Designing a minibinder against a tail assembly chaperone E/41/14-like protein

The target was a tail assembly chaperone E/41/14-like protein from Hyphomicrobiales, possibly just one domain of it.

Target sequence: MLWKTQAHPLKHPITIGDKTYAAVMLREPDADALEAIDDLGMKEGERARIGQLKGLLCALADVPGEVIGKLHRDDFIALQEIAIPLLHPSEGSGAV

Starting binder: SIDEAEREAERIYRRLAKRAGSDNPLVQRLKSFQEAAIKAMRAAEAQGNELIARVLRGLLENFNELIIEAVEEEEAEKKKNQ

Computed backbone of the complex, before any changes:
């Protein structure tokens, strides 16, 4: 089955060493990603910590975790916005 | 409960809309995010997907805080430029 993805062009590109990341792509979680997300230990009744949210994005993203750790807040916000439909796709067009 | 998360999101939205204006782009983004996240939480809960519902709640709560901080920084920036 094809996995939904959503690319986000970074408003604030990130350079680590010689490599510049100008976009981050998020993907629907496979079983490994779901296991990693479960391991973050998010609990009902407790506010999620920034580290847990970074870990969530790392599980969905196509970039190394150190890129996620250097995101500008504007890009961190935008990636959270696109993560919602990837975590629970709405009924929009499930007939494919 | 999801109803509690929705009520808290509404309180935060109303506070920021009064403070920064309901036409402020950050306030509008917050409302859109809150609505999408709560809808997804209810759908996940209805399907018995407790993990995803917990994750979505955490995203919602953190997003509320991120927007509050962004609005505060916007206000501080305006004061420095006056």
């Amino acid at each position: 089955m094809l996995w939904k993805t959503q690319a986000h062009p970074l408003k604030h590109p990130i350079t680590i060493g010689d490599k510049t990341y100008a976009a981050v792509m998020l993907r629907e979680p496979d079983a490994d990603a779901l296991e990693a997300i479960d391991d973050l230990g998010m609990k009902e009744g407790e506010r999620a910590r920034i580290g847990q949210l970074k870990g969530l994005l790392c599980a969905l993203a196509d970039v190394p975790g150190e890129v996620i750790g250097k995101l500008h807040r504007d890009d961190f916000i935008a990636l959270q916005e696109i993560a919602i439909p990837l975590l629970h796709p709405s009924e929009g067009s499930g007939a494919v | 409960s999801i109803d509690e998360a929705e009520r808290e999101a509404e309180r935060i939205y109303r506070r920021l809309a009064k403070r920064a204006g309901s036409d402020n782009p950050l306030v509008q983004r917050l409302k859109s995010f809150q609505e999408a996240a709560i809808k997804a939480m209810r759908a996940a809960e209805a399907q018995g997907n407790e993990l995803i519902a917990r994750v979505l709640r955490g995203l919602l709560e953190n997003f509320n805080e991120l927007i509050i901080e962004a609005v505060e920084e916007e206000e501080a920036e305006k004061k420095k430029n006056q």

All structures and outcomes here were computed by structure prediction, and none was measured at the bench.

The first trial, R54L in the binder's third helix, ranked better than the starting design. The arginine had formed a salt bridge with target D38, hydrogen-bonded to the backbone of M42 and rested against K43 and E44. Leucine gave up both polar links and lay against M42, K43 and E44. This target loop may suit a compact hydrophobic neighbor better than a long, flexible, charged one. The edited design became the reference, the design on which later edits were made and against which they were compared.

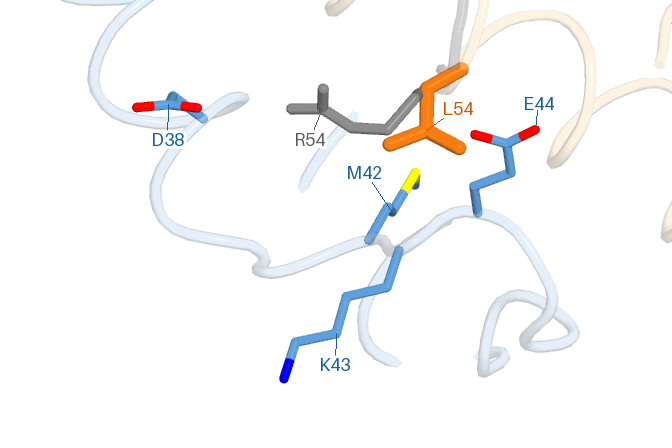
R54L beside target D38, M42, K43 and E44, with the old side chain in gray, the new one in orange and the target's residues in blue. In every panel, a dashed line is a polar contact in that particular model; the text follows the consensus of the predictions, so the two can differ.

R29W, in the binder's second helix, was a large predicted loss in trial 2. Tryptophan touched target I77 and E81 and hydrogen-bonded to E81, but could not reproduce the arginine's salt bridge with that glutamate. Binder F63 also lost contact with target E81, and binder L66 with target F76. The missing charge and the bulky ring may both have contributed, and R29 was kept.

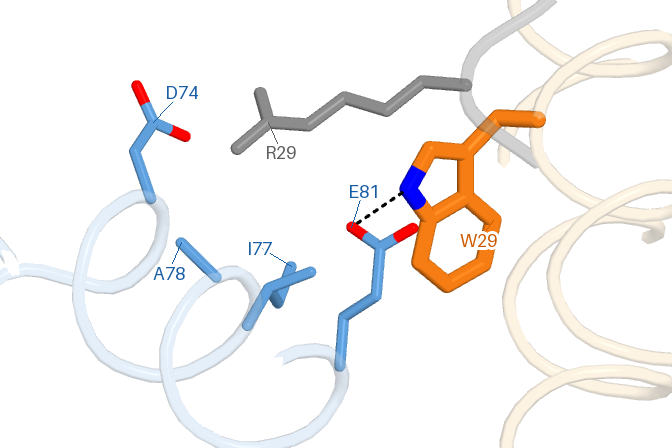
R29W with target D74, I77, A78 and E81.

In trial 3, A44V in the second helix ranked about the same as the reference. Alanine had only grazed target H88, whereas valine sat against it, and binder N62 picked up a hydrogen bond to target Q80. Neither addition brought a benefit, so the edit was not carried forward.

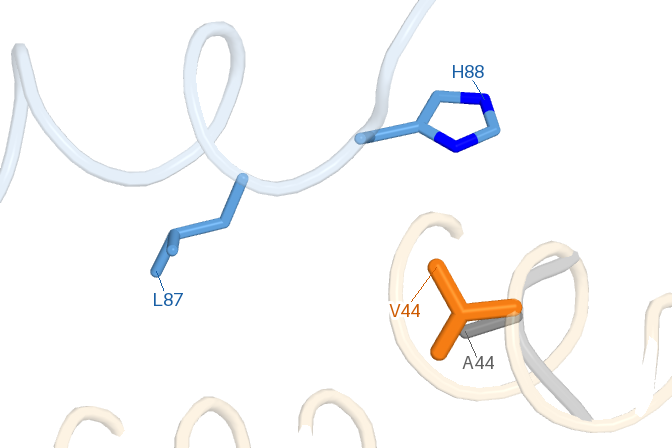
A44V with target L87 and H88.

A43N/F63K ranked far worse in trial 4 and was discarded. In the second helix, asparagine loosened the contact A43 had made with target H88. In the third, lysine traded the phenylalanine's packing against target I77 and E81 for a salt bridge with E81. The N62 hydrogen bond appeared again, but binder R29, F33 and L66 lost packing against target E81, Q80 and F76, respectively. Lysine may have competed with R29 for the same glutamate, although the pair leaves the blame unassigned.

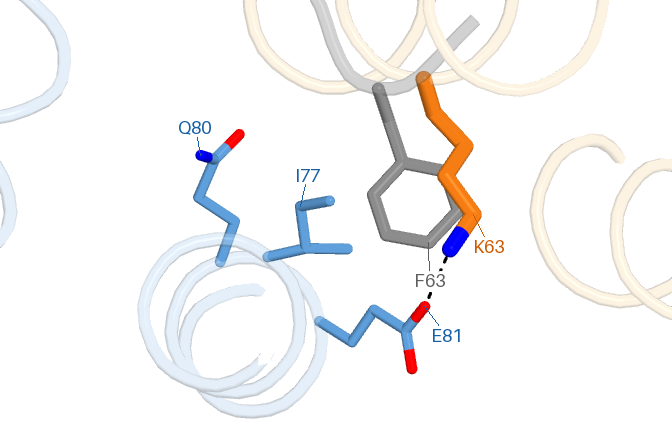
F63K with target I77, Q80 and E81.

Trial 5, A43H, was predicted to be harmless but no help. Histidine leaned on target H88 as alanine had, and nearby binder A40 gained contact with it too. This spot apparently had room for a ring without needing one, and the reference stood.

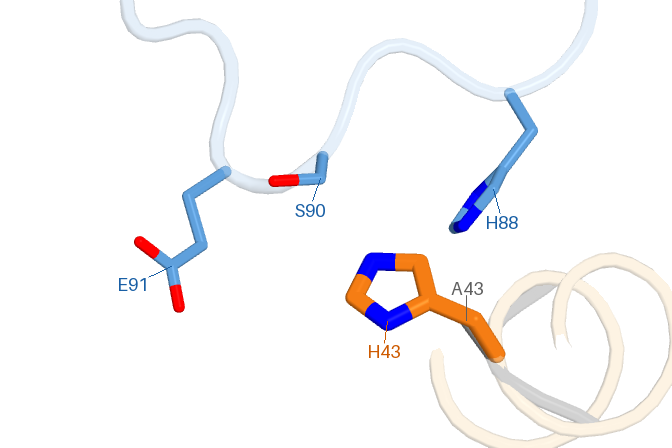
A43H with target H88, S90 and E91.

R29Y/A37W, both in the second helix, was predicted to be very harmful in trial 6. Previously R29 had paired with target E81 and A37 had just reached target I84. The variant could not be placed on the target with confidence, so there were no new contacts to interpret. Removing the charge or crowding the interface with two aromatic rings could account for it. Both edits were dropped.

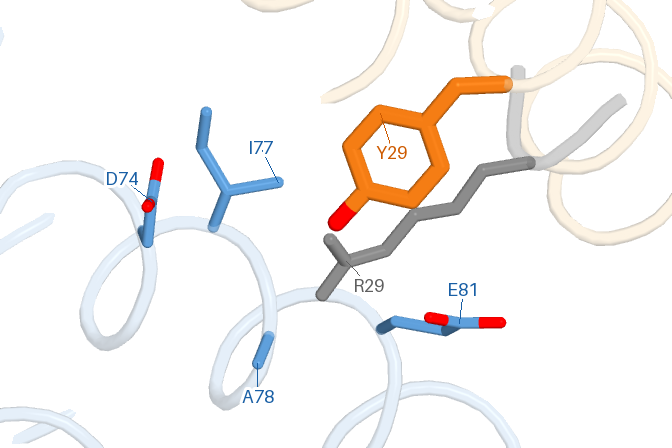
R29Y with target D74, I77, A78 and E81.

Trial 7 combined A44V/Q47S and left the ranking essentially unchanged. Valine again met target H88, as did binder A40, while the short serine gave up the glutamine's faint contact with that histidine. As with A44V alone, extra packing here earned nothing, and neither edit was kept.

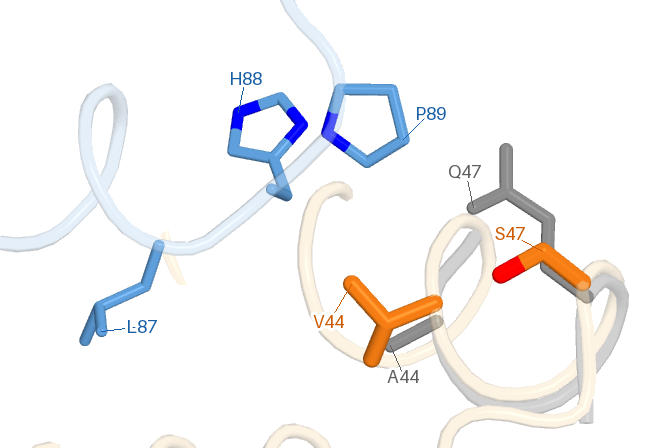
A44V/Q47S with target L87, H88 and P89.

R29Q was a predicted loss in trial 8, so the arginine stayed. Glutamine still lay against target E81 and hydrogen-bonded to it, but had no charge for a salt bridge. Because glutamine adds no bulk, this was the cleanest evidence that the positive charge mattered. Tryptophan's larger loss may have reflected an added cost of size.

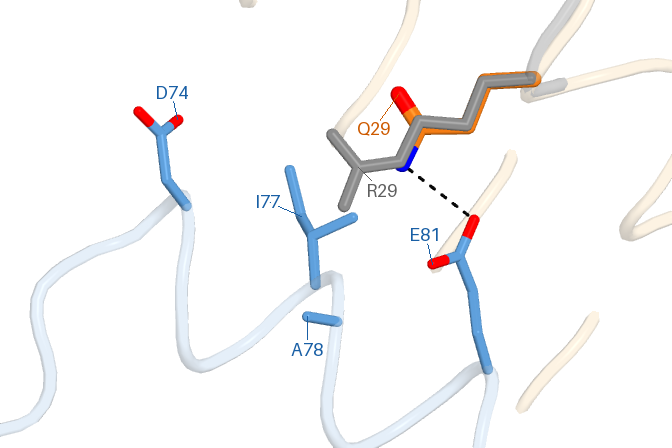
R29Q with target D74, I77, A78 and E81.

In trial 9, F63H ranked better and was carried into the reference. Phenylalanine had packed against target I77 and E81. Histidine left I77, stayed against E81 and added a hydrogen bond to it, while binder I67 settled against I77. A ring with a hydrogen-bond donor plausibly suits a carboxylate neighbor better than a nonpolar ring, and it is shorter and usually less charged than the lysine tried earlier. Binder N62 also bonded to target Q80, but that had happened before without a gain.

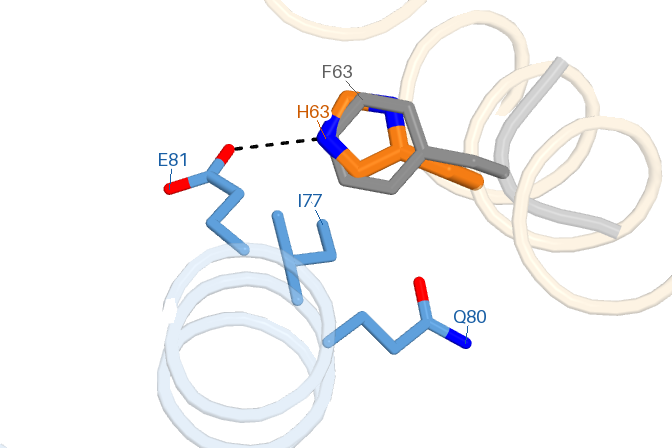
F63H with target I77, Q80 and E81.

F33T/V55A gave a predicted gain in trial 10, and both edits joined the reference. In the second helix, F33 had spanned target Q80, E81 and I84, whereas threonine reached only E81. In the third, V55 had touched target M42 and L56, and alanine kept only L56. Elsewhere, binder A37 gained contact with target I84, binder A43 with target P89 and binder I52 with target L34, while R29 lost packing against E81 but kept its salt bridge. Smaller side chains may have let the helices seat differently, though neither edit can be credited alone.

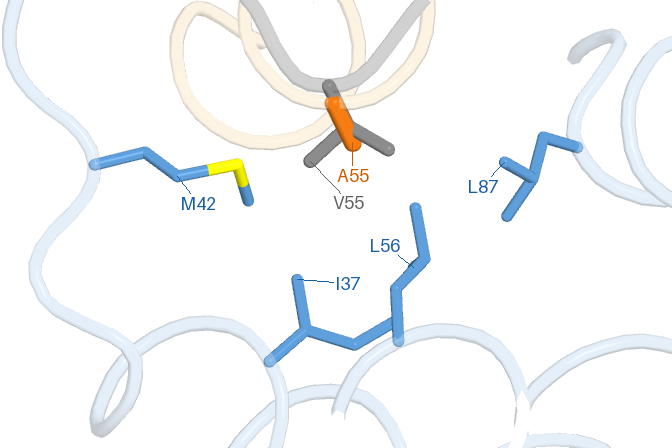
V55A with target I37, M42, L56 and L87.

Trial 11, K18R/E69Q, made no real difference and was not retained. Position 18, in the binder's first helix, had no stable contact with the target as either residue. In the third helix, glutamine replaced a salt bridge to target R73 with a glancing touch. That bridge seemed dispensable, perhaps because binder E73 also paired with the same arginine.

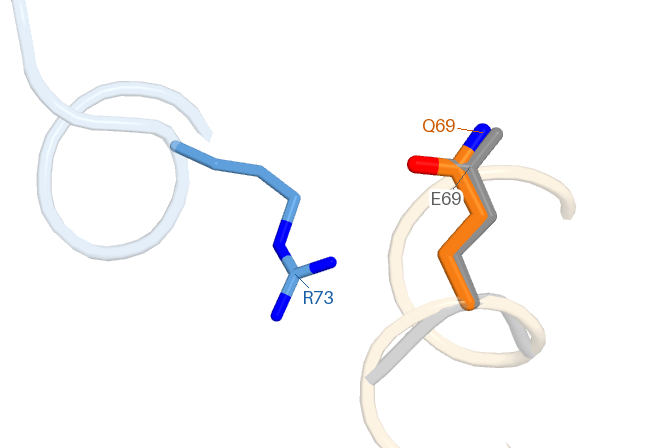
E69Q with target R73.

R57K/I67M, both in the third helix, ranked level with the reference in trial 12. Lysine brushed target G45 where arginine had made no lasting contact, and methionine pressed against target I77, which isoleucine was by now only skimming. Binder R29 regained packing on target E81, but binder A43 and Q47 lost target P89 and binder I52 lost target L34. These shifts may have offset one another, and the pair was set aside.

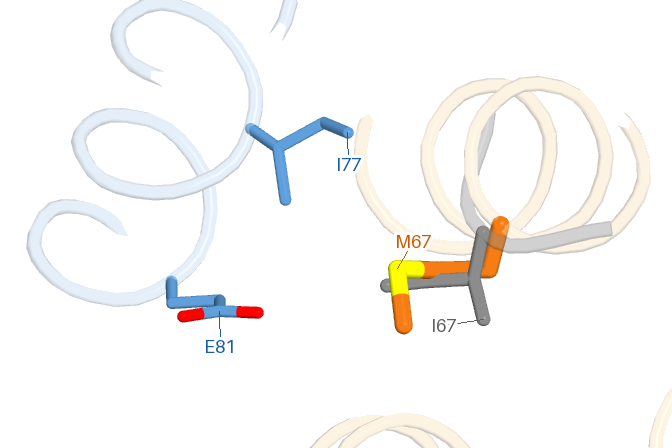
I67M with target I77 and E81.

I2V was predicted to be neutral in trial 13. Neither side chain at this position in the first helix engaged the target, so removing a methyl group had little to act on. I2 remained.

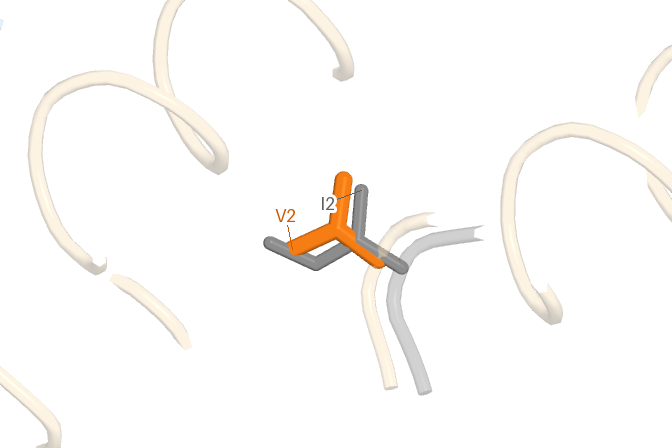
I2V, with no target residue close enough to be drawn.

In trial 14, E50Q likewise ranked about the same and was left out. Although it sat in the third helix next to interface residue L51, position 50 had no consistent target partner, with or without its charge.

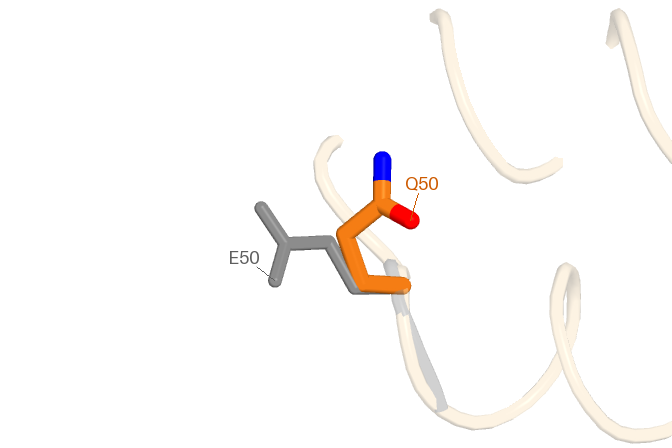
E50Q, with no target residue close enough to be drawn.

A43G/A70L yielded neither a predicted gain nor a loss in trial 15. Glycine gave up the alanine's contact with target P89 and barely reached H88. In the third helix, leucine packed against target I77, where A70 had merely grazed R73. Around them, binder Q47 shifted from target P89 to H88, R29 regained packing on target E81, and binder T33 and A40 lost E81 and H88, respectively. The rearrangement was not adopted.

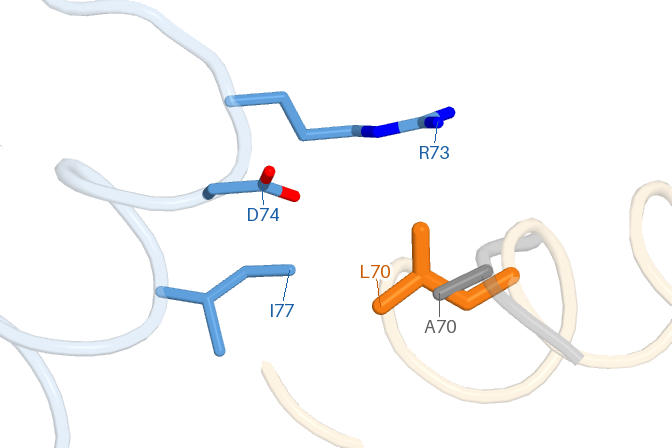
A70L with target R73, D74 and I77.

Trial 16, A70P, was predicted to be harmful and was rejected. Proline made fuller contact with target R73 than alanine had, but binder A43, I52 and H63 lost their packing against target P89, L34 and Q80, respectively. Leucine had been tolerated here in a pair, so size was an unlikely cause. Proline lacks the backbone NH that a helix needs, and may have distorted the third helix.

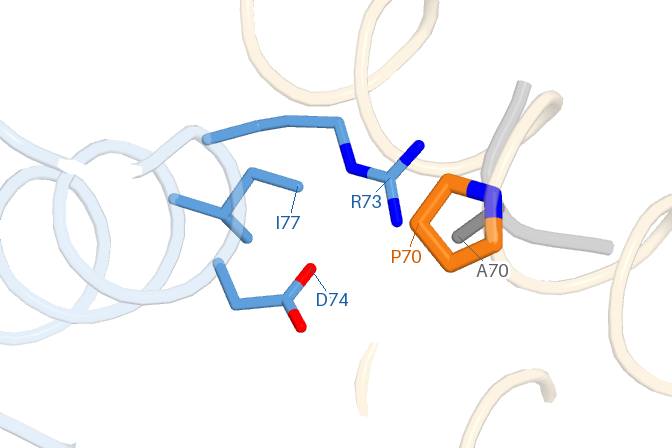
A70P with target R73, D74 and I77.

With A36I/Q47E, both in the second helix, trial 17 ranked much the same as the reference. Isoleucine only skimmed target I84 and P85, little more than alanine had done. Q47 had rested on target P89 and hydrogen-bonded to the S90 backbone, and glutamate instead packed against and bonded to H88. Binder A40 lost target H88, binder I52 lost target L34, and binder R29 came near the like charge of target K11. With no net benefit, the edits were not kept.

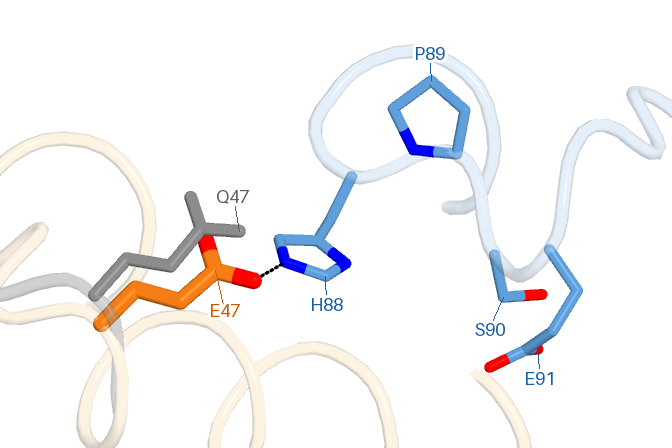
Q47E with target H88, P89, S90 and E91.

The best design overall came from trial 10 and carried F33T/R54L/V55A/F63H. It ranked far better than the start, with a confidently predicted interface.

Final binder: SIDEAEREAERIYRRLAKRAGSDNPLVQRLKSTQEAAIKAMRAAEAQGNELIALALRGLLENHNELIIEAVEEEEAEKKKNQ

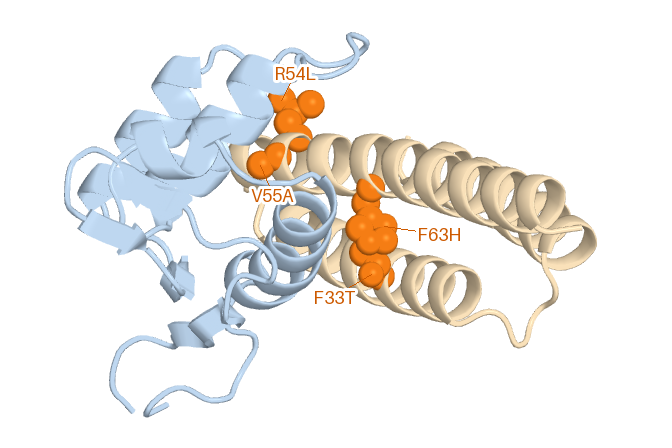
The whole final complex, with the target in pale blue, the binder in pale orange and the side chains that differ from the start as orange spheres.

For this target, the predictions favored a binder whose second and third helices carried the interface. Target E81 was best served by arginine at binder position 29 and a hydrogen-bonding histidine at 63. The predictions preferred leucine to arginine at 54, beside the target's M42 to E44 loop, and the smaller threonine and alanine at 33 and 55, tested only together. Binder L51, I52, L56, L59 and L66 supplied hydrophobic packing across target L34, I37, L56, F76, I77, I84 and L87, while binder E65 and E73 paired with target R47 and R73, though none of these was varied.

The predictions argued against removing the charge at 29 or putting proline at 70. Lysine at 63 and tryptophan at 37 were suspect, but each appeared only in a losing pair. Extra contact around target H88 or I77 did not in itself bring a predicted gain, and neither did conservative edits away from the interface.